Client: The target is a bacterial lipocalin-like domain-containing protein: MDPLLQHWIHSHEEDTDTEMVFRPASFNFPPARGRKGFELSPDGALIDYGIGPADRRQQTSGKWKRTGDDLTLDAGARRVLKIVSVSNDRLVAKK

The starting nanobody, numbered sequentially, is: QVQLQESGGGLVQAGGSLRLSCAASGNTFSDDPYGWYRQAPGKEREFVAAIFLLGNIQYADSVKGRFTISRDNAKNTVYLQMNSLKPEDTAVYYCASDLREYWGQGTQVTVSS

Consultant: Every structure and effect on binding here comes from computation rather than experiment.

Client: The first step is G55→Q + R100→K + E101→Q. What happens?

Consultant: Predicted binding is much weaker, with no reliable docking. G55 in CDR2 only grazes target E39, while R100 and E101 in CDR3 brush target R35 and R33/G34. Such faint contacts explain little, though glutamine may be unable to adopt glycine's backbone shape.

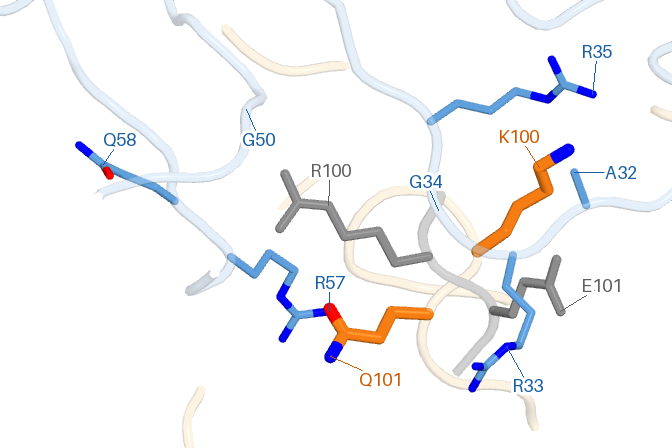
E101→Q + R100→K, overlaid on the earlier pose near target R33, G34 and R35, with old side chains gray, new ones orange and target residues blue. These views use one predicted model apiece and draw its polar contacts as dashes; only those that persist from model to model count as bonds in the text.

Client: What about D98→N + R100→V?

Consultant: The pair is predicted to destabilize the complex severely, leaving its arrangement uncertain. The binder's D98 forms a salt bridge with target R57, which neutral asparagine cannot reproduce. That may matter, but R100 loses its charge too.

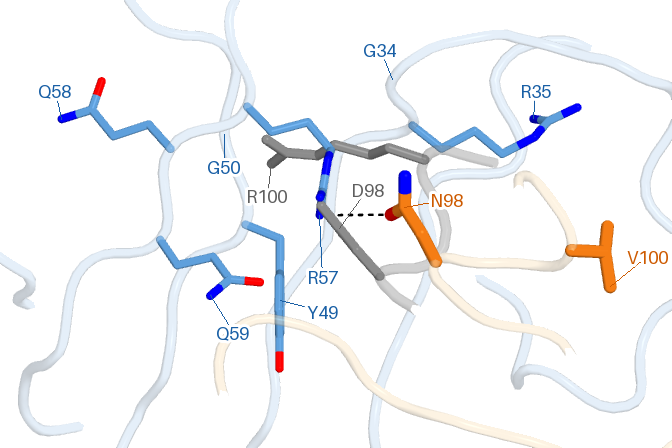
D98→N + R100→V near target R35 and R57.

Client: And P33→L + D98→K?

Consultant: Computed binding goes down sharply, and no dependable pose emerges. Lysine could repel target R57, while leucine adds bulk where P33 in CDR1 rests against target Y49. The starting design remains the current lead.

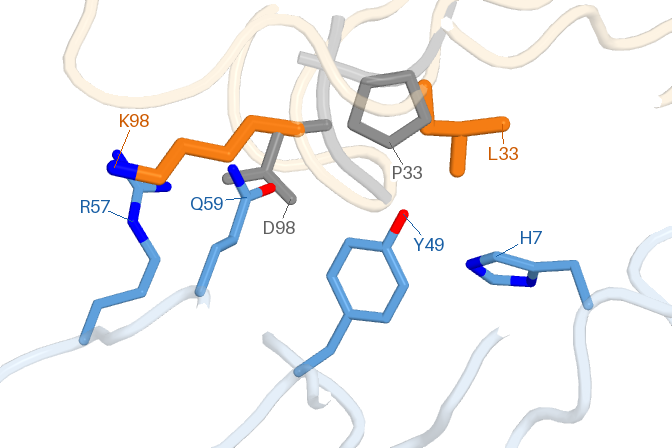
D98→K + P33→L, overlaid near target Y49 and R57.

Client: How does D31→N + L99→Y fare?

Consultant: It is predicted to strengthen binding and becomes the current lead. L99 touches only target H7 and I9. Tyrosine keeps both, hydrogen-bonds to H7 and reaches target R35, K36, G37, Y49 and R57, as suits a broad ring with a polar tip. Binder E101 also gains a salt bridge with target R33. Since position 31 loses its backbone hydrogen bond to target Q59, tyrosine is the likelier contributor, though it is not isolated.

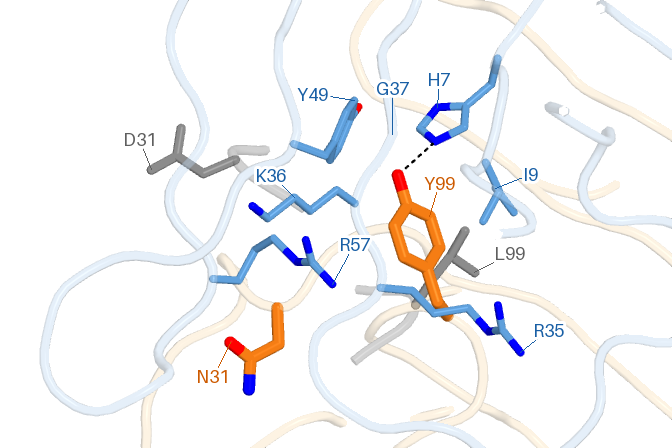
L99→Y + D31→N with target H7, I9, R35, Y49 and R57.

Client: Next comes T28→D + F52→G.

Consultant: Predicted binding is stronger, so both replacements carry forward. Binder position 28 makes no lasting contact either way. F52 lies against target H7, A25 and E39, whereas glycine hardly touches the target. However, binder G55 gains a backbone hydrogen bond to E39, and L53 reaches target Q59. Removing the ring may let CDR2 settle against the target's strands.

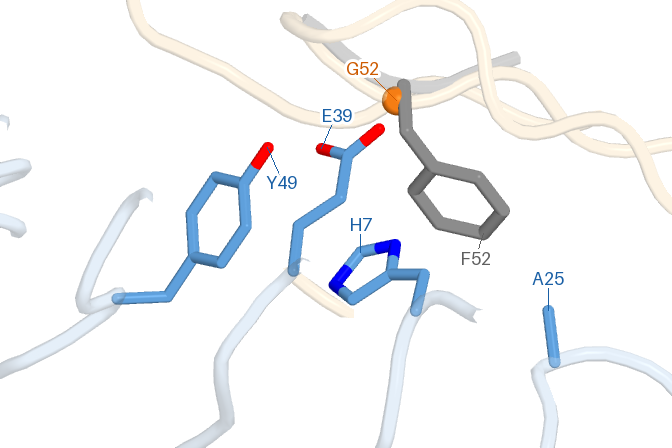
F52→G with target H7, A25, E39 and Y49.

Client: What does D28→N + P33→A + Q58→N do?

Consultant: Computed binding goes up, making this the current lead. Binder position 28 still has no stable contact, and A33 keeps target Y49 but loses H7. The shorter N58 gives up glutamine's hydrogen bonds to target Q6 and S26 and its packing against P24. These losses do not explain the gain.

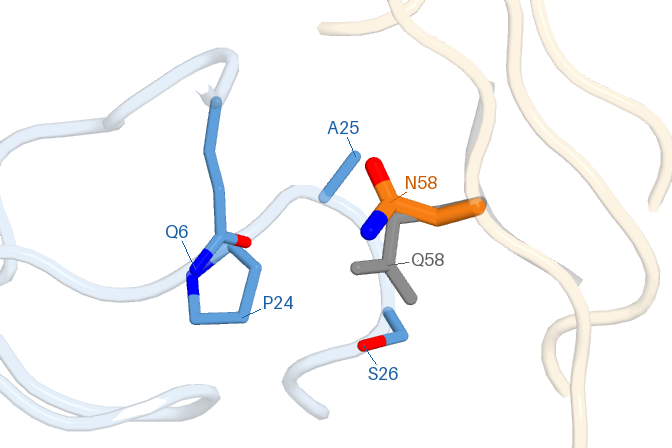
Q58→N with target Q6, P24, A25 and S26.

Client: Then D32→A + G52→P + N58→Q?

Consultant: That is predicted to weaken binding, so the current lead stays. Binder position 32 skims target Q59 before and after. Proline presses on target H7 and E39, and Q58 hydrogen-bonds to target A25 and S26. Yet binder A33 loses target Y49, and Y99 loses target R57. The new contacts may come at the cost of a better fit elsewhere.

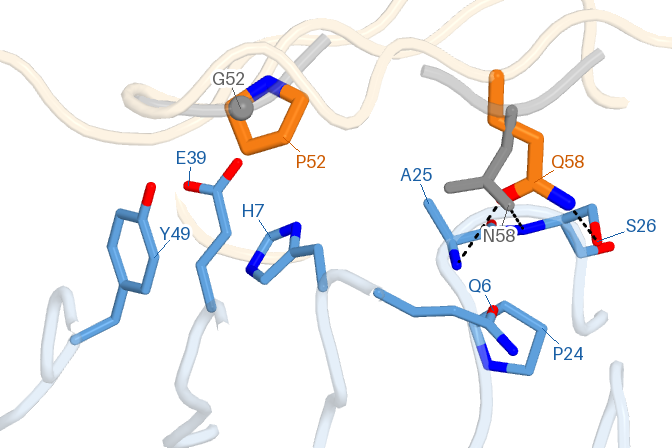
N58→Q + G52→P with target H7, A25, S26 and E39.

Client: What follows from N56→L + Y99→L + R100→F?

Consultant: Predicted binding is far weaker, with no credible docking. In the current lead, N56 hydrogen-bonds to target E39 and the L40 backbone, Y99 to target H7, and R100 to the backbone of target F29. None of the new side chains can make such bonds, so several losses may add up.

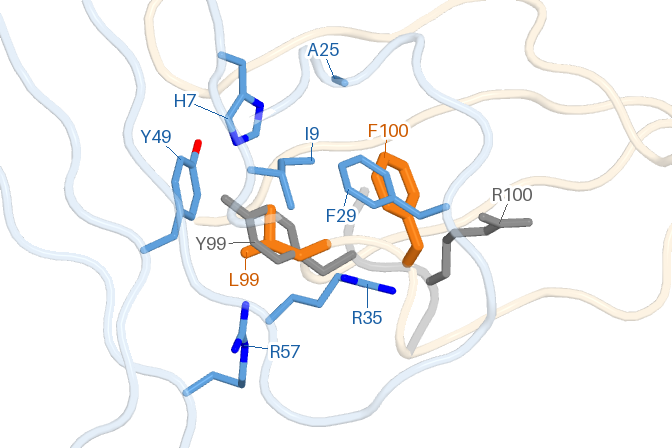
Y99→L + R100→F near target H7, F29, R35 and Y49.

Client: How about L54→H + G55→R + D98→W?

Consultant: The set is predicted to be highly damaging, and the pose becomes uncertain. L54 lies across target E39, S41, A45, L46 and I47, a partly hydrophobic patch that may suit histidine poorly. Arginine could disturb G55's backbone bond to E39. Binder D98 has no persistent contact by now, though tryptophan adds considerable bulk.

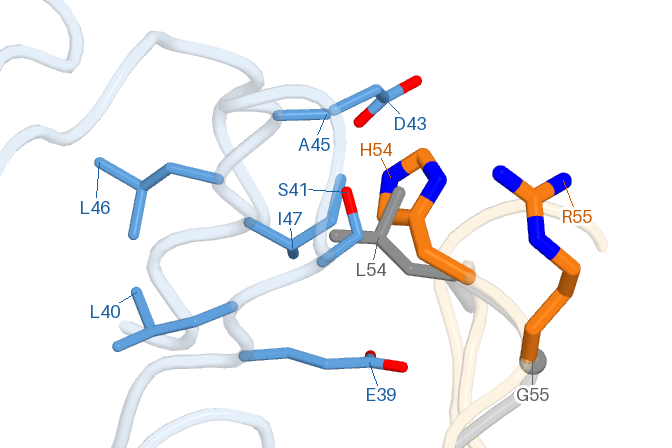
L54→H + G55→R, overlaid near target E39, S41, A45 and I47.

Client: And A33→R + L54→G?

Consultant: Computed binding drops steeply, without a trustworthy pose. Glycine removes the side chain covering target A45, L46 and I47, while arginine may crowd target Y49 where alanine fits. Either could be responsible.

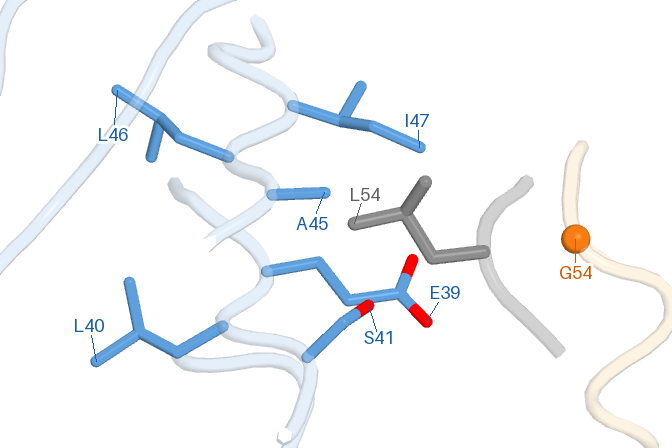
L54→G with target S41, A45, L46 and I47.

Client: What is the effect of L54→M + N58→H + Y99→N?

Consultant: It is predicted to destabilize the complex greatly, and no placement is reliable. Methionine is hydrophobic but lacks leucine's branched shape, and N58 has little contact to lose. Asparagine seems too short to span target H7, Y49 and R57 as Y99 does.

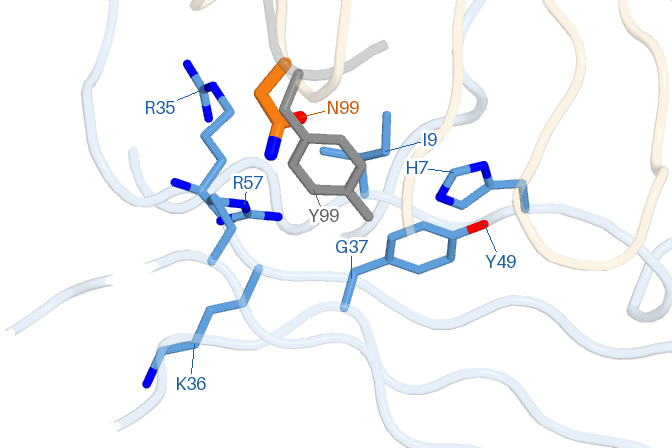
Y99→N, overlaid near target H7, Y49 and R57.

Client: Take L53→I + R100→G next.

Consultant: Predicted binding is weaker, so neither replacement is kept. Isoleucine preserves leucine's backbone hydrogen bonds to target E39 and Y49, and its packing with target I47, Y49 and Q59. Glycine loses R100's bond to target F29, and binder N31 loses the backbone bond it makes to Q59 in the current lead. That points tentatively to R100, although isoleucine could shift things subtly.

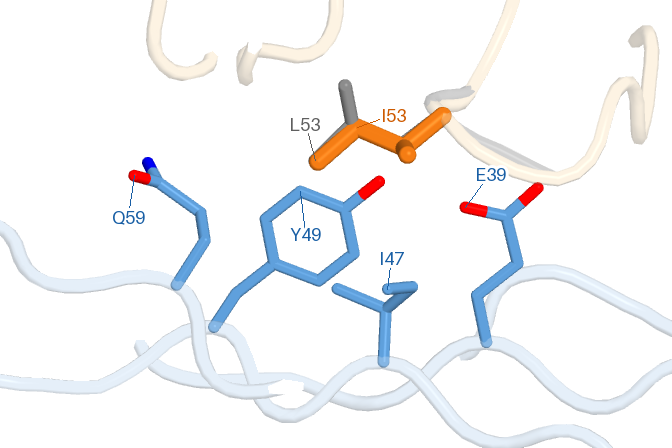
L53→I with target E39, I47, Y49 and Q59.

Client: What happens with L53→G + Y99→P?

Consultant: The pair is predicted to weaken binding drastically, leaving no convincing pose. Both original side chains contact target Y49, so packing there probably suffers twice. Proline also restricts the CDR3 backbone and cannot supply tyrosine's hydrogen bond to target H7.

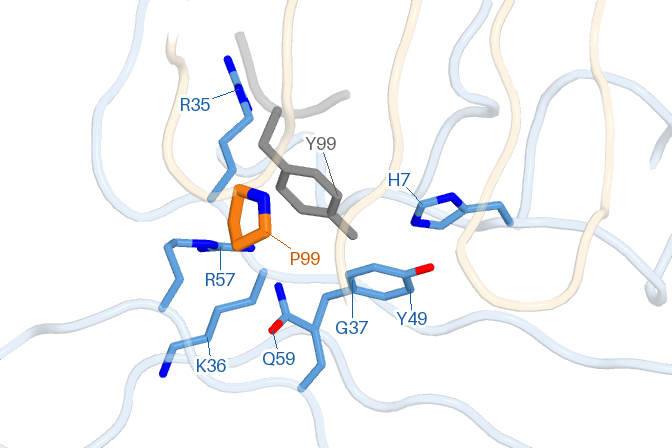
Y99→P, overlaid near target H7, Y49 and R57.

Client: And G52→D + N58→K?

Consultant: Computed binding falls a long way, and docking is uncertain. Both original residues touch the target only lightly, so lost contacts explain little. Aspartate would bring a negative charge near target E39, and lysine may fit poorly beside target P24, A25 and S26.

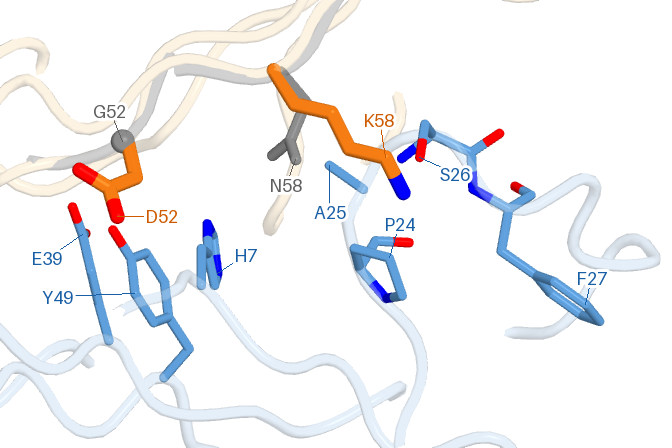
N58→K + G52→D, overlaid near target P24, A25, S26 and E39.

Client: How does G52→N + L54→I compare?

Consultant: Predicted binding is much weaker, with no dependable pose. Asparagine is neutral, so charge repulsion cannot explain this result. It may disturb the loop shape glycine allows, or isoleucine's branch close to the backbone may upset position 54's packing and its hydrogen bond to target E39.

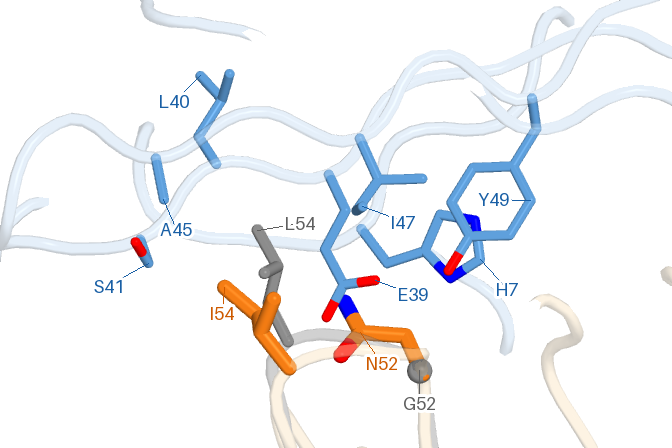
L54→I + G52→N, overlaid near target E39, A45 and I47.

Client: What about G52→D + L54→S + Y99→I?

Consultant: These are predicted to be severely damaging, and the binder has no reliable placement. Aspartate again sits near target E39, serine offers little to cover target A45 and I47, and isoleucine lacks Y99's ring and hydroxyl. The blame cannot be divided.

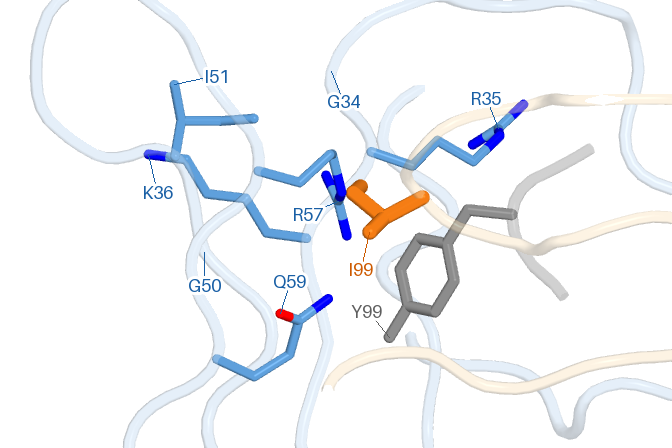
Y99→I, overlaid near target R35, K36 and R57.

Client: And N31→D + N58→I + Y99→F?

Consultant: Computed binding goes down heavily, with no credible pose. Phenylalanine keeps the ring but lacks the hydroxyl, the likely partner of target H7. The starting design accommodates D31 with the same backbone bond to target Q59, so suspicion falls more on F99, or on hydrophobic I58 beside target Q6 and S26.

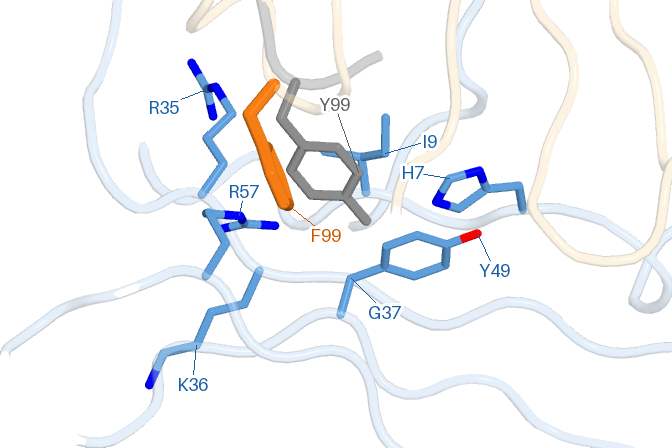
Y99→F, overlaid near target H7, I9, Y49 and R57.

Client: Which design comes out best?

Consultant: The current lead, carrying T28→N + D31→N + P33→A + F52→G + Q58→N + L99→Y. Its predicted binding is far stronger than the starting design's, and its interface is modelled with confidence.

Its sequence is: QVQLQESGGGLVQAGGSLRLSCAASGNNFSNDAYGWYRQAPGKEREFVAAIGLLGNINYADSVKGRFTISRDNAKNTVYLQMNSLKPEDTAVYYCASDYREYWGQGTQVTVSS

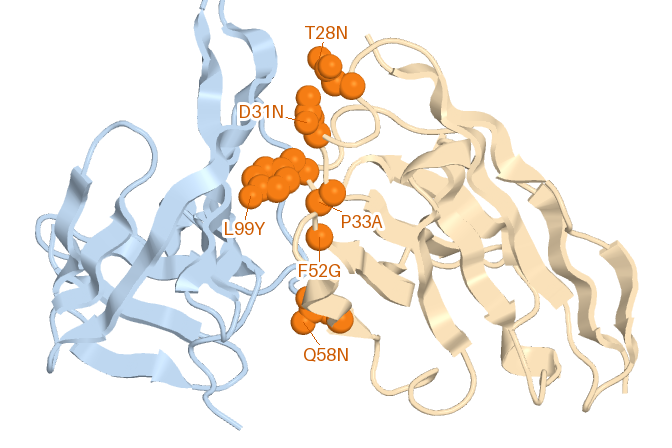
The whole final complex, with the target pale blue, the binder pale orange and side chains that differ from the start as orange spheres.

Client: So what does this target want from a binder?

Consultant: The predictions favor a CDR2 whose backbone, from L53 through N56, hydrogen-bonds to target E39. Position 53 suits an aliphatic side chain against target I47 and Y49, position 54 a leucine over target A45, L46 and I47, and position 56 a small amide for target E39 and L40. Glycines at 52 and 55 appear to help that fit.

In CDR3, they favor Y99, reaching from target H7 to R57, and R100, bonding to the backbone of target F29. Supporting contacts come from binder N31 at target Q59, a small A33 at target Y49, and framework F47 at target A25 and S26.

They argue against replacing L54 or Y99 even with close relatives, putting acidic or polar side chains at 52, or enlarging 33 or 58. Because the replacements always come in groups, each of these preferences remains an inference.